Q: How does a small helical binder grip a site made mostly of loops, where exposed aromatic rings sit among charged side chains? The target is peptide methionine sulfoxide reductase MsrB, and the binder is a 66-residue minibinder.

Target: MTDKIEKTDAEWKAELTPEQYKVARKHGTERPFANAYHDSKTPGTYVCVCCGQPLFESDTKYDSGTGWPSFWAPISEEAVGTTTDRSFFMTRTEVHCSKCEAHLGHLFPDGPAPTGQRYCMNSASMVLHEKQKDQEAS

Starting binder: NFIVRLVEKEFIRTYKLGKASREKREKYLDEMFDLMQKLLAMGASPRIMKRAKDMIDEVDALLKAQ

Computed backbone of the complex, before any changes:
């Protein structure tokens, strides 16, 4: 289900692992190179860990070398929202789930063609729903 | 140069963490993960990124030694 969801902070904390909560609800940045999807090439759809909304397709995922999973486009423009994130020496574009406002990561302009965009996402904010391979058994 | 000086400043903080509390070390890690993302966006070299990673590894070692 991808409908809008409202829950209290306490309800999210009870449903999520400590790492998922810290990242998705408290705007943490997960450890690079030691997260579930930074080097995954498995086909599928990445959905919001909090509400299940589809966010990214694996076919927009690429190896950025950064230690976080990177995508050059979201599954749709409506799937994500953005906020300006300012610090002392730089400004970043924060990216969040449009449905439940889970923090996903940041958007940078240094990505590859065709968009030039790099959606630098936290694995802890997403779940990969792998493509099913009908007709073949493993 | 600015990127190098930023990393060296954080290296000094890492050195001082040898006697810090567990909570302070964990907070430092959270800040370092975010710093690494910013360094990459600023075009930091692989050498500078490795230095940042080495500082994180030092704090991890302190946390495991508790």
């Amino acid at each position: 289900m991808t409908d809008k969801i409202e829950k209290t902070d306490a309800e999210w904390k009870a449903e999520l692992t400590p790492e998922q909560y810290k990242v998705a609800r408290k705007h943490g940045t997960e450890r690079p190179f030691a997260n579930a999807y930074h080097d995954s090439k498995t086909p599928g759809t990445y959905v919001c860990v909090c509400c299940g909304q589809p966010l990214f397709e694996s076919d927009t995922k690429y190896d950025s070398g950064t230690g976080w999973p990177s995508f050059w486009a979201p599954i749709s423009e409506e799937a994500v929202g953005t906020t300006t994130d300012r610090s002392f020496f730089m400004t970043r574009t924060e990216v969040h789930c449009s449905k439940c406002e889970a923090h996903l990561g940041h958007l940078f302009p240094d990505g590859p063609a065709p968009t030039g965009q790099r959606y630098c996402m936290n694995s802890a904010s997403m779940v990969l729903h792998e493509k099913q391979k009908d007709q073949e058994a493993s | 140069n600015f990127i190098v000086r930023l990393v060296e400043k954080e290296f000094i903080r890492t050195y001082k963490l040898g006697k810090a509390s567990r909570e302070k070390r964990e907070k430092y890690l959270d800040e370092m993960f975010d710093l690494m993302q910013k360094l990459l966006a600023m075009g930091a070299s692989p050498r500078i990124m490795k230095r940042a990673k080495d500082m994180i590894d030092e704090v991890d070692a302190l946390l495991k030694a508790q």

A: It has to cover greasy surfaces without stranding polar groups away from water. All structures and binding effects here are computed, not measured. Each step is compared with the parent, the best design so far.

Q: In binder helix 2, A41 rests on target F108. Is A41L likely to improve, impair or maintain binding?

A: Likely to impair it severely. No reliable bound arrangement emerges, perhaps because leucine needs more room than F108 leaves.

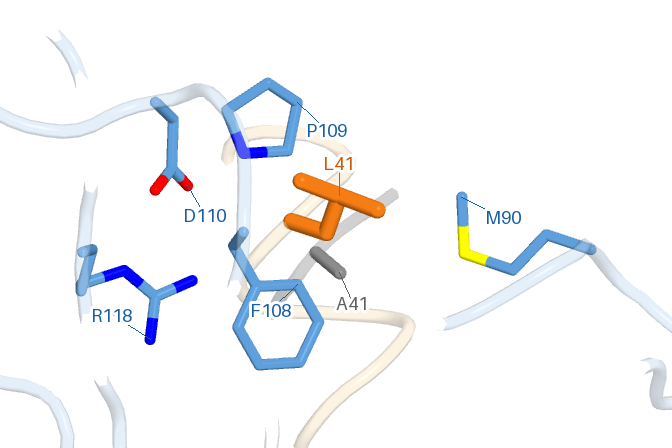
A41L near target M90 and F108, with the old side chain gray, the new one orange and target residues blue. These views use one predicted model apiece and draw its polar contacts as dashes; some don't hold up in repeat predictions, and the text doesn't count them.

Q: Binder D30, in helix 2, forms a salt bridge with target K22. Is D30Y a gain, a loss or a wash?

A: A predicted gain, and it joins the parent. Y30 lies against K22, and binder D34 adds packing on target T29. The ring probably covers lysine's hydrocarbon stem well enough to repay the lost charge pair.

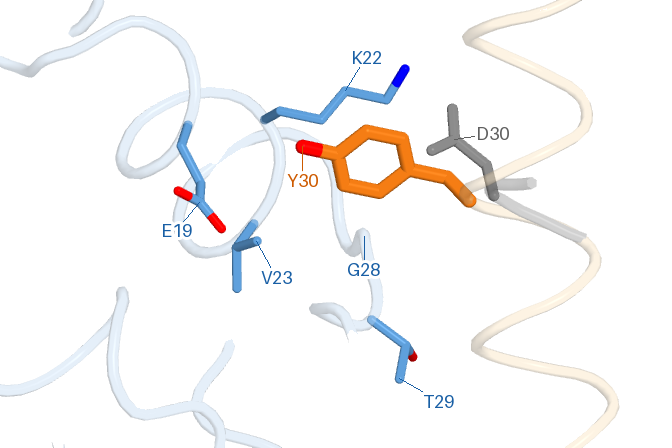
D30Y beside target K22, V23 and T29.

Q: Binder K53, in helix 3, has no steady partner on the target. Does K53M undermine the parent?

A: No, it keeps pace in the predictions, but is not retained. M53 reaches target R31 and P32, while R31 trades its salt bridge from binder D60 to D57. Gains and losses may cancel.

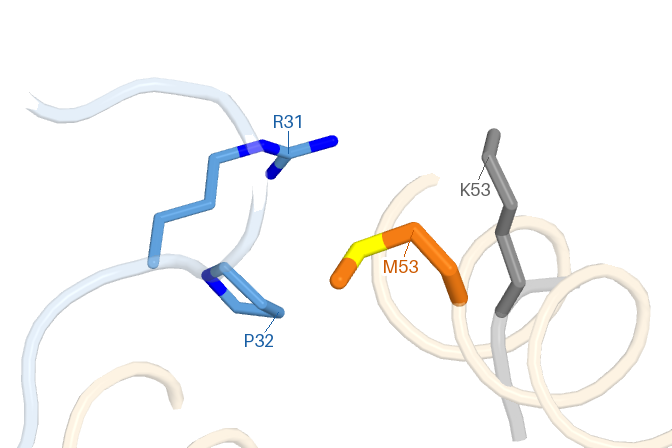
K53M beside target R31 and P32.

Q: Binder M42, in helix 2, touches target F89 and M90. With M42A, would the complex be more or less stable?

A: About equally stable, as modelled, so the parent stands. A42 loses those contacts, but binder L35 meets F89, which may compensate.

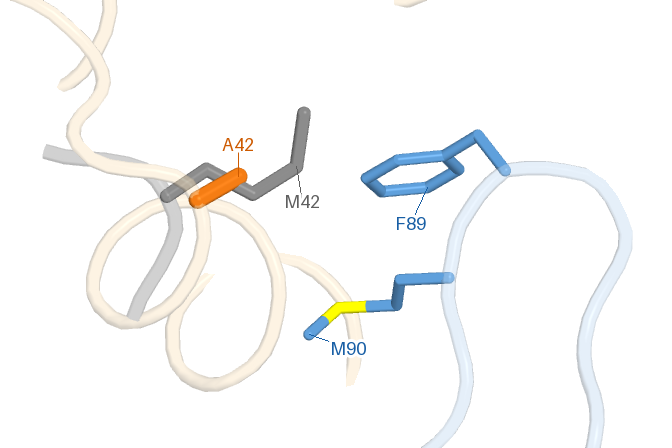
M42A beside target F89 and M90.

Q: Binder D34, in helix 2, packs against and hydrogen-bonds to target T29, and pairs with target R92. How does D34L look for binding?

A: Very poor: predicted binding deteriorates sharply, with no convincing placement on the target. Leucine can supply neither the hydrogen bond nor the salt bridge, which likely explains it.

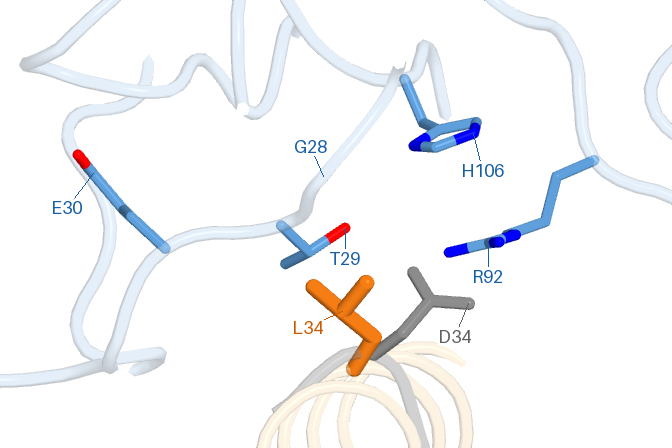
D34L laid onto the parent's pose, near target T29 and R92.

Q: Binder Y30 leans on target K22, and binder M42 on target F89 and M90. Would you expect Y30R with M42V to help engagement?

A: No, the pair should hinder it greatly, and the modelled complex becomes uncertain. Arginine may repel K22, and branched valine suits helices poorly, but their effects can't be separated.

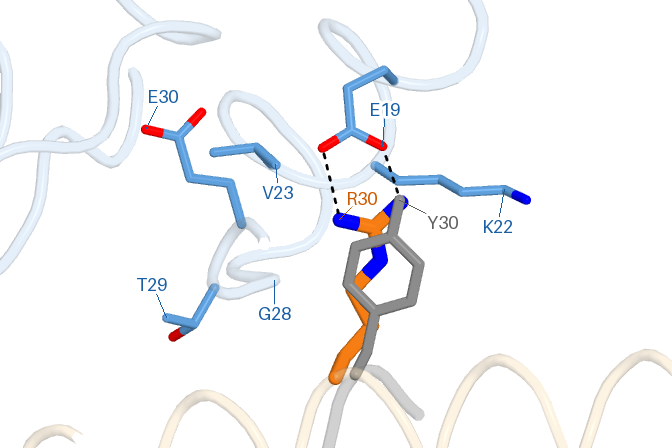
Y30R near target E19, K22 and E30.

Q: Binder F33, in helix 2, lies along target T29, E30, R31 and P32, while binder Y30 covers target K22. What is your estimate for Y30W with F33W?

A: They likely maintain binding, and neither is kept. W30 spreads over target E19, K22, V23 and G28 through E30, while W33 loses T29. Broader coverage brings no net benefit, though one mutation could mask the other.

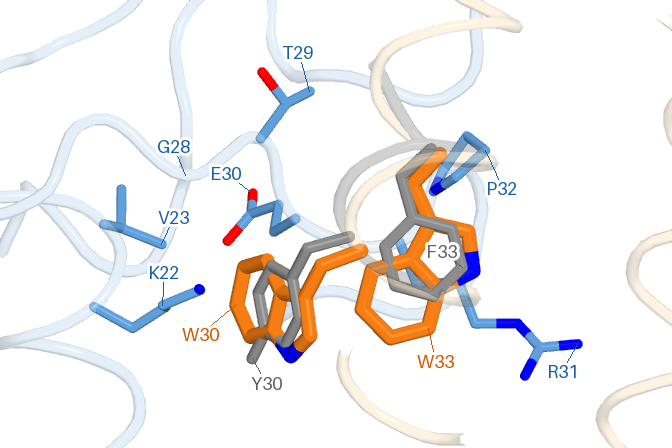
Y30W and F33W near target K22, V23 and the loop from G28 to P32.

Q: And Y30N, replacing that binder ring on target K22: gain, loss or wash?

A: A predicted loss. N30 only grazes target K22, G28 and T29. It probably suffers from having neither tyrosine's broad face nor aspartate's charge.

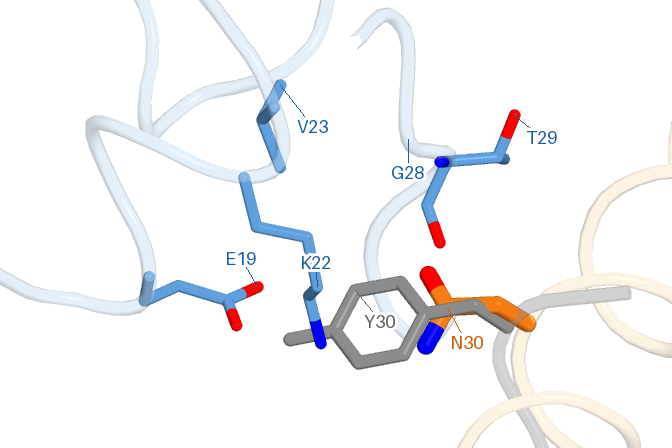
Y30N beside target K22, G28 and T29.

Q: Binder Q37, in helix 2, touches target W68, F108 and C120 and hydrogen-bonds to target R92 and H106. Binder A41 also touches F108. Does Q37M with A41G undermine the parent?

A: Yes, predicted binding weakens. M37 keeps the packing and extends it to target T29 and H106, but loses the hydrogen bonds. G41 merely brushes target M90 and F108. Missing polar bonds, glycine's flexibility or both could be responsible.

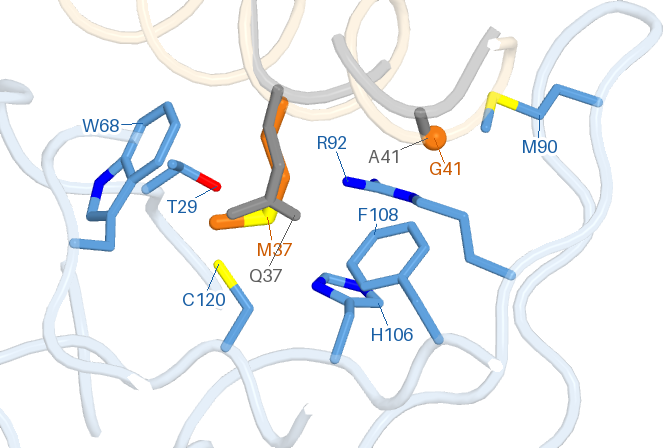
Q37M and A41G among target W68, R92, H106 and F108.

Q: Binder F33 covers the target loop from T29 to P32. Would F33Y make the complex more or less stable?

A: About equally stable by prediction, so F33 stays. Y33 covers the same residues, and binder D57 pairs with target R31. The hydroxyl seems to add little.

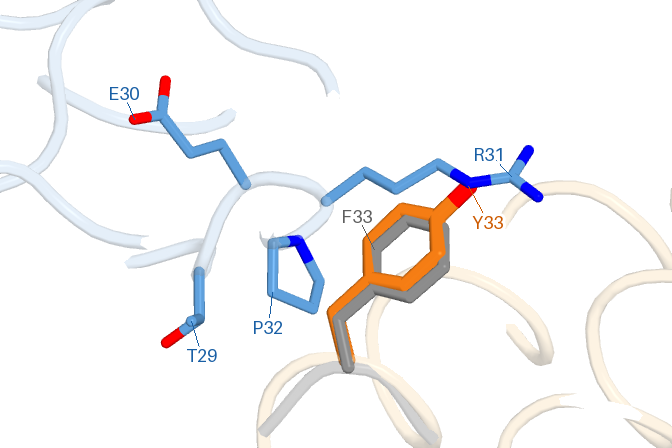
F33Y along target T29, E30, R31 and P32.

Q: Back to binder D34, the partner of target T29 and R92. How does D34F look?

A: Computed binding is far worse, with no dependable docked position. Both leucine and phenylalanine fare badly here, suggesting that hydrophobic bulk cannot replace the small carboxylate.

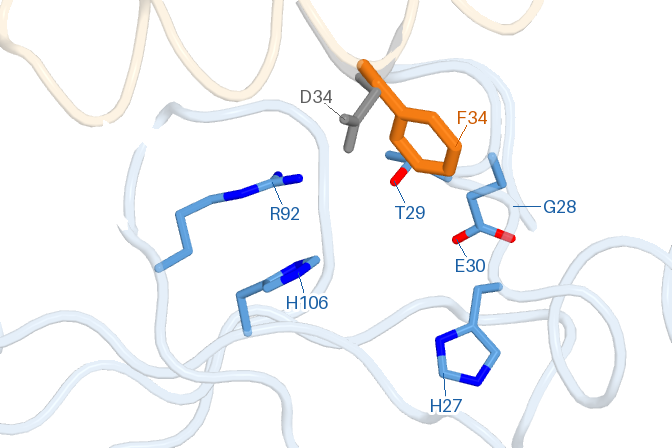
D34F laid onto the parent's pose, near target T29, R92 and H106.

Q: Binder M36, in helix 2, touches target P32. Would you expect M36Y to help?

A: Yes, it should help greatly, and it enters the parent. Y36 contacts target P32, F33 and W68, and its ring plausibly suits this proline and aromatic patch. Elsewhere, binder K53 meets target F33, binder D57 pairs with target R31, and target F89 gains binder V7 while losing binder F2.

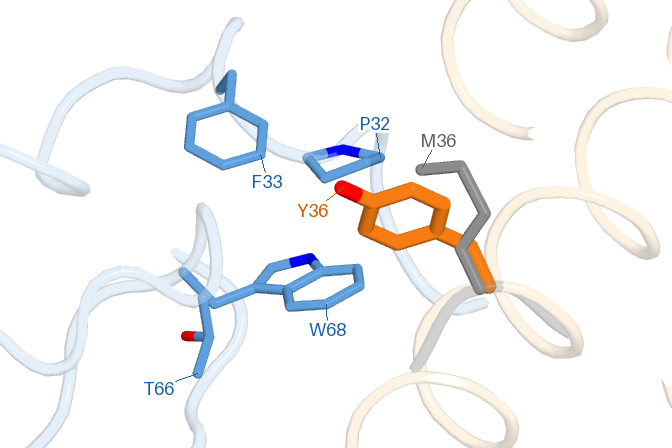
M36Y among target P32, F33, T66 and W68.

Q: Binder K27, in helix 2, has no steady target contact, and binder K53 now rests on target F33. Should K27D with K53M improve, impair or maintain binding?

A: They likely improve it, and both are carried forward. D27 forms a salt bridge with target K22. M53 stays on target F33, though binder Y36 loses that contact. K53M alone is neutral in an earlier parent, which points toward the new charge pair, but K27D is never tested by itself.

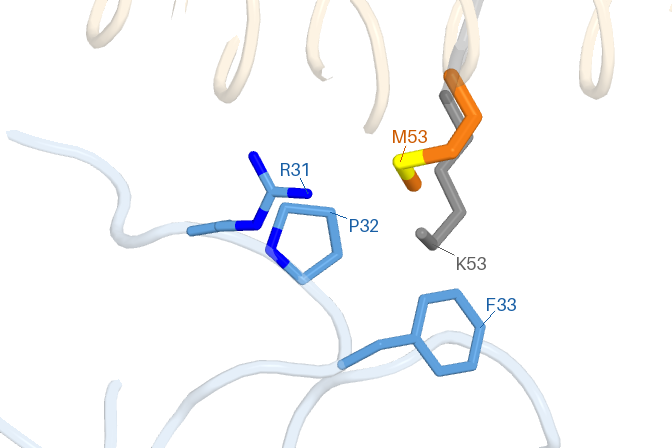
K53M near target R31, P32 and F33.

Q: Binder I3, in helix 1, sits against target F89. Is I3L a gain, a loss or a wash?

A: A predicted wash, so I3 stays. L3 hardly reaches F89, suggesting that this particular contact matters little.

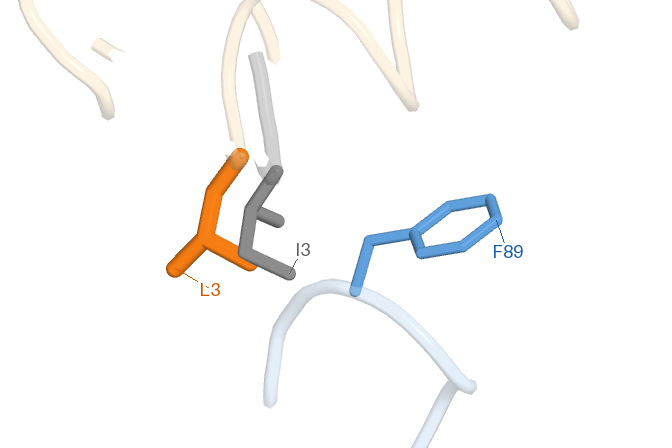
I3L beside target F89.

Q: Does F33E undermine what binder F33 does along target T29 through P32?

A: Yes, severely in the predictions, which give no trustworthy complex. Glutamate removes the ring and may bring a negative charge too near target E30, despite neighbouring R31.

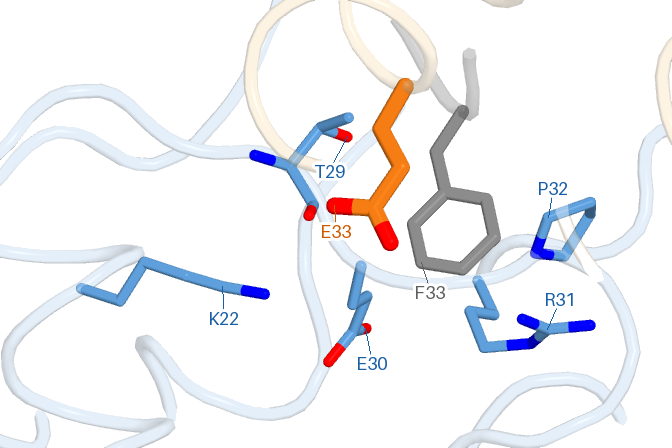
F33E near target T29, E30, R31 and P32.

Q: Binder F33 lines that loop, while binder Q37 touches target W68 and F108 and hydrogen-bonds to target R92 and H106. With F33Y and Q37H, is the complex more or less stable?

A: Less stable, as modelled. Y33 keeps the loop contacts. H37 keeps the packing and the bond to R92, but touches H106 without a hydrogen bond, and binder D60 loses its bridge to target R31. Since F33Y alone is neutral in an earlier parent, Q37H is the likelier cause.

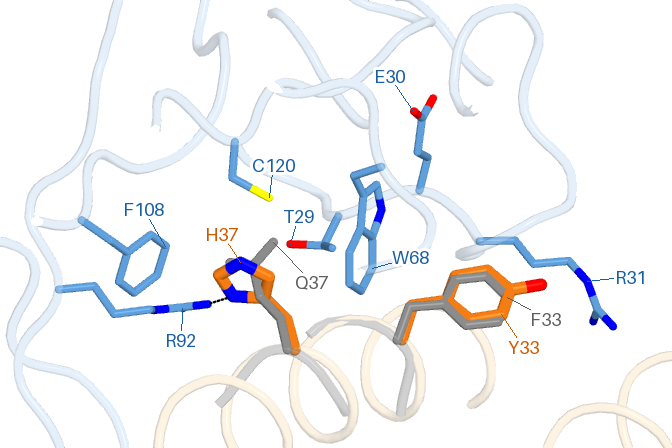
Q37H and F33Y near target T29, R31, W68, R92 and F108.

Q: Which design comes out best overall?

A: The one carrying K27D, D30Y, M36Y and K53M. It is predicted to bind far better than the start, with a confidently modelled interface.

Final binder: NFIVRLVEKEFIRTYKLGKASREKREDYLYEMFDLYQKLLAMGASPRIMKRAMDMIDEVDALLKAQ

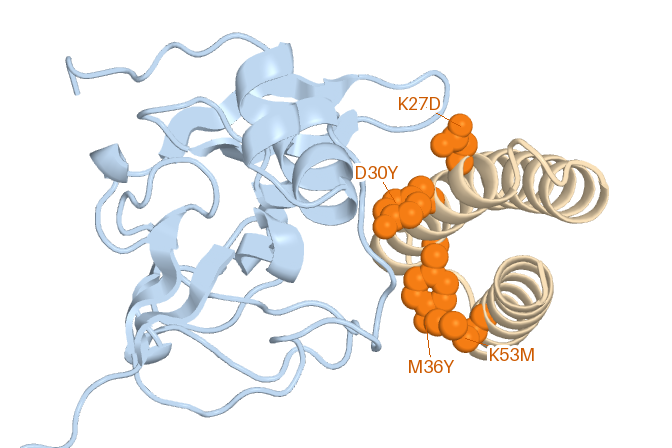
The whole final complex, with the target pale blue, the binder pale orange and side chains that differ from the start as orange spheres.

Q: So what does this target want from a binder?

A: The predictions favor an interface carried by binder helix 2, with a polar centre: aspartate at 34 for target T29 and R92, and glutamine at 37 for target R92 and H106. Around it they favor aromatic rings, at binder position 30 against target K22, at 33 along the target's T29 to P32 loop, and at 36 against target P32 and W68. A small alanine suits binder position 41, and an acid at 27 probably helps by pairing with K22.

Binder helix 1 covers target F89 and helix 3 offers acids to target R31, while binder positions 3, 42 and 53 each tolerate the single mutation tried. The predictions disfavor hydrophobic replacements at 34, an acid at 33, extra bulk at 41 and a short neutral side chain at 30. Less certainly, because the evidence comes from paired mutations, they also disfavor a positive charge at 30 and giving up the hydrogen bonds at 37.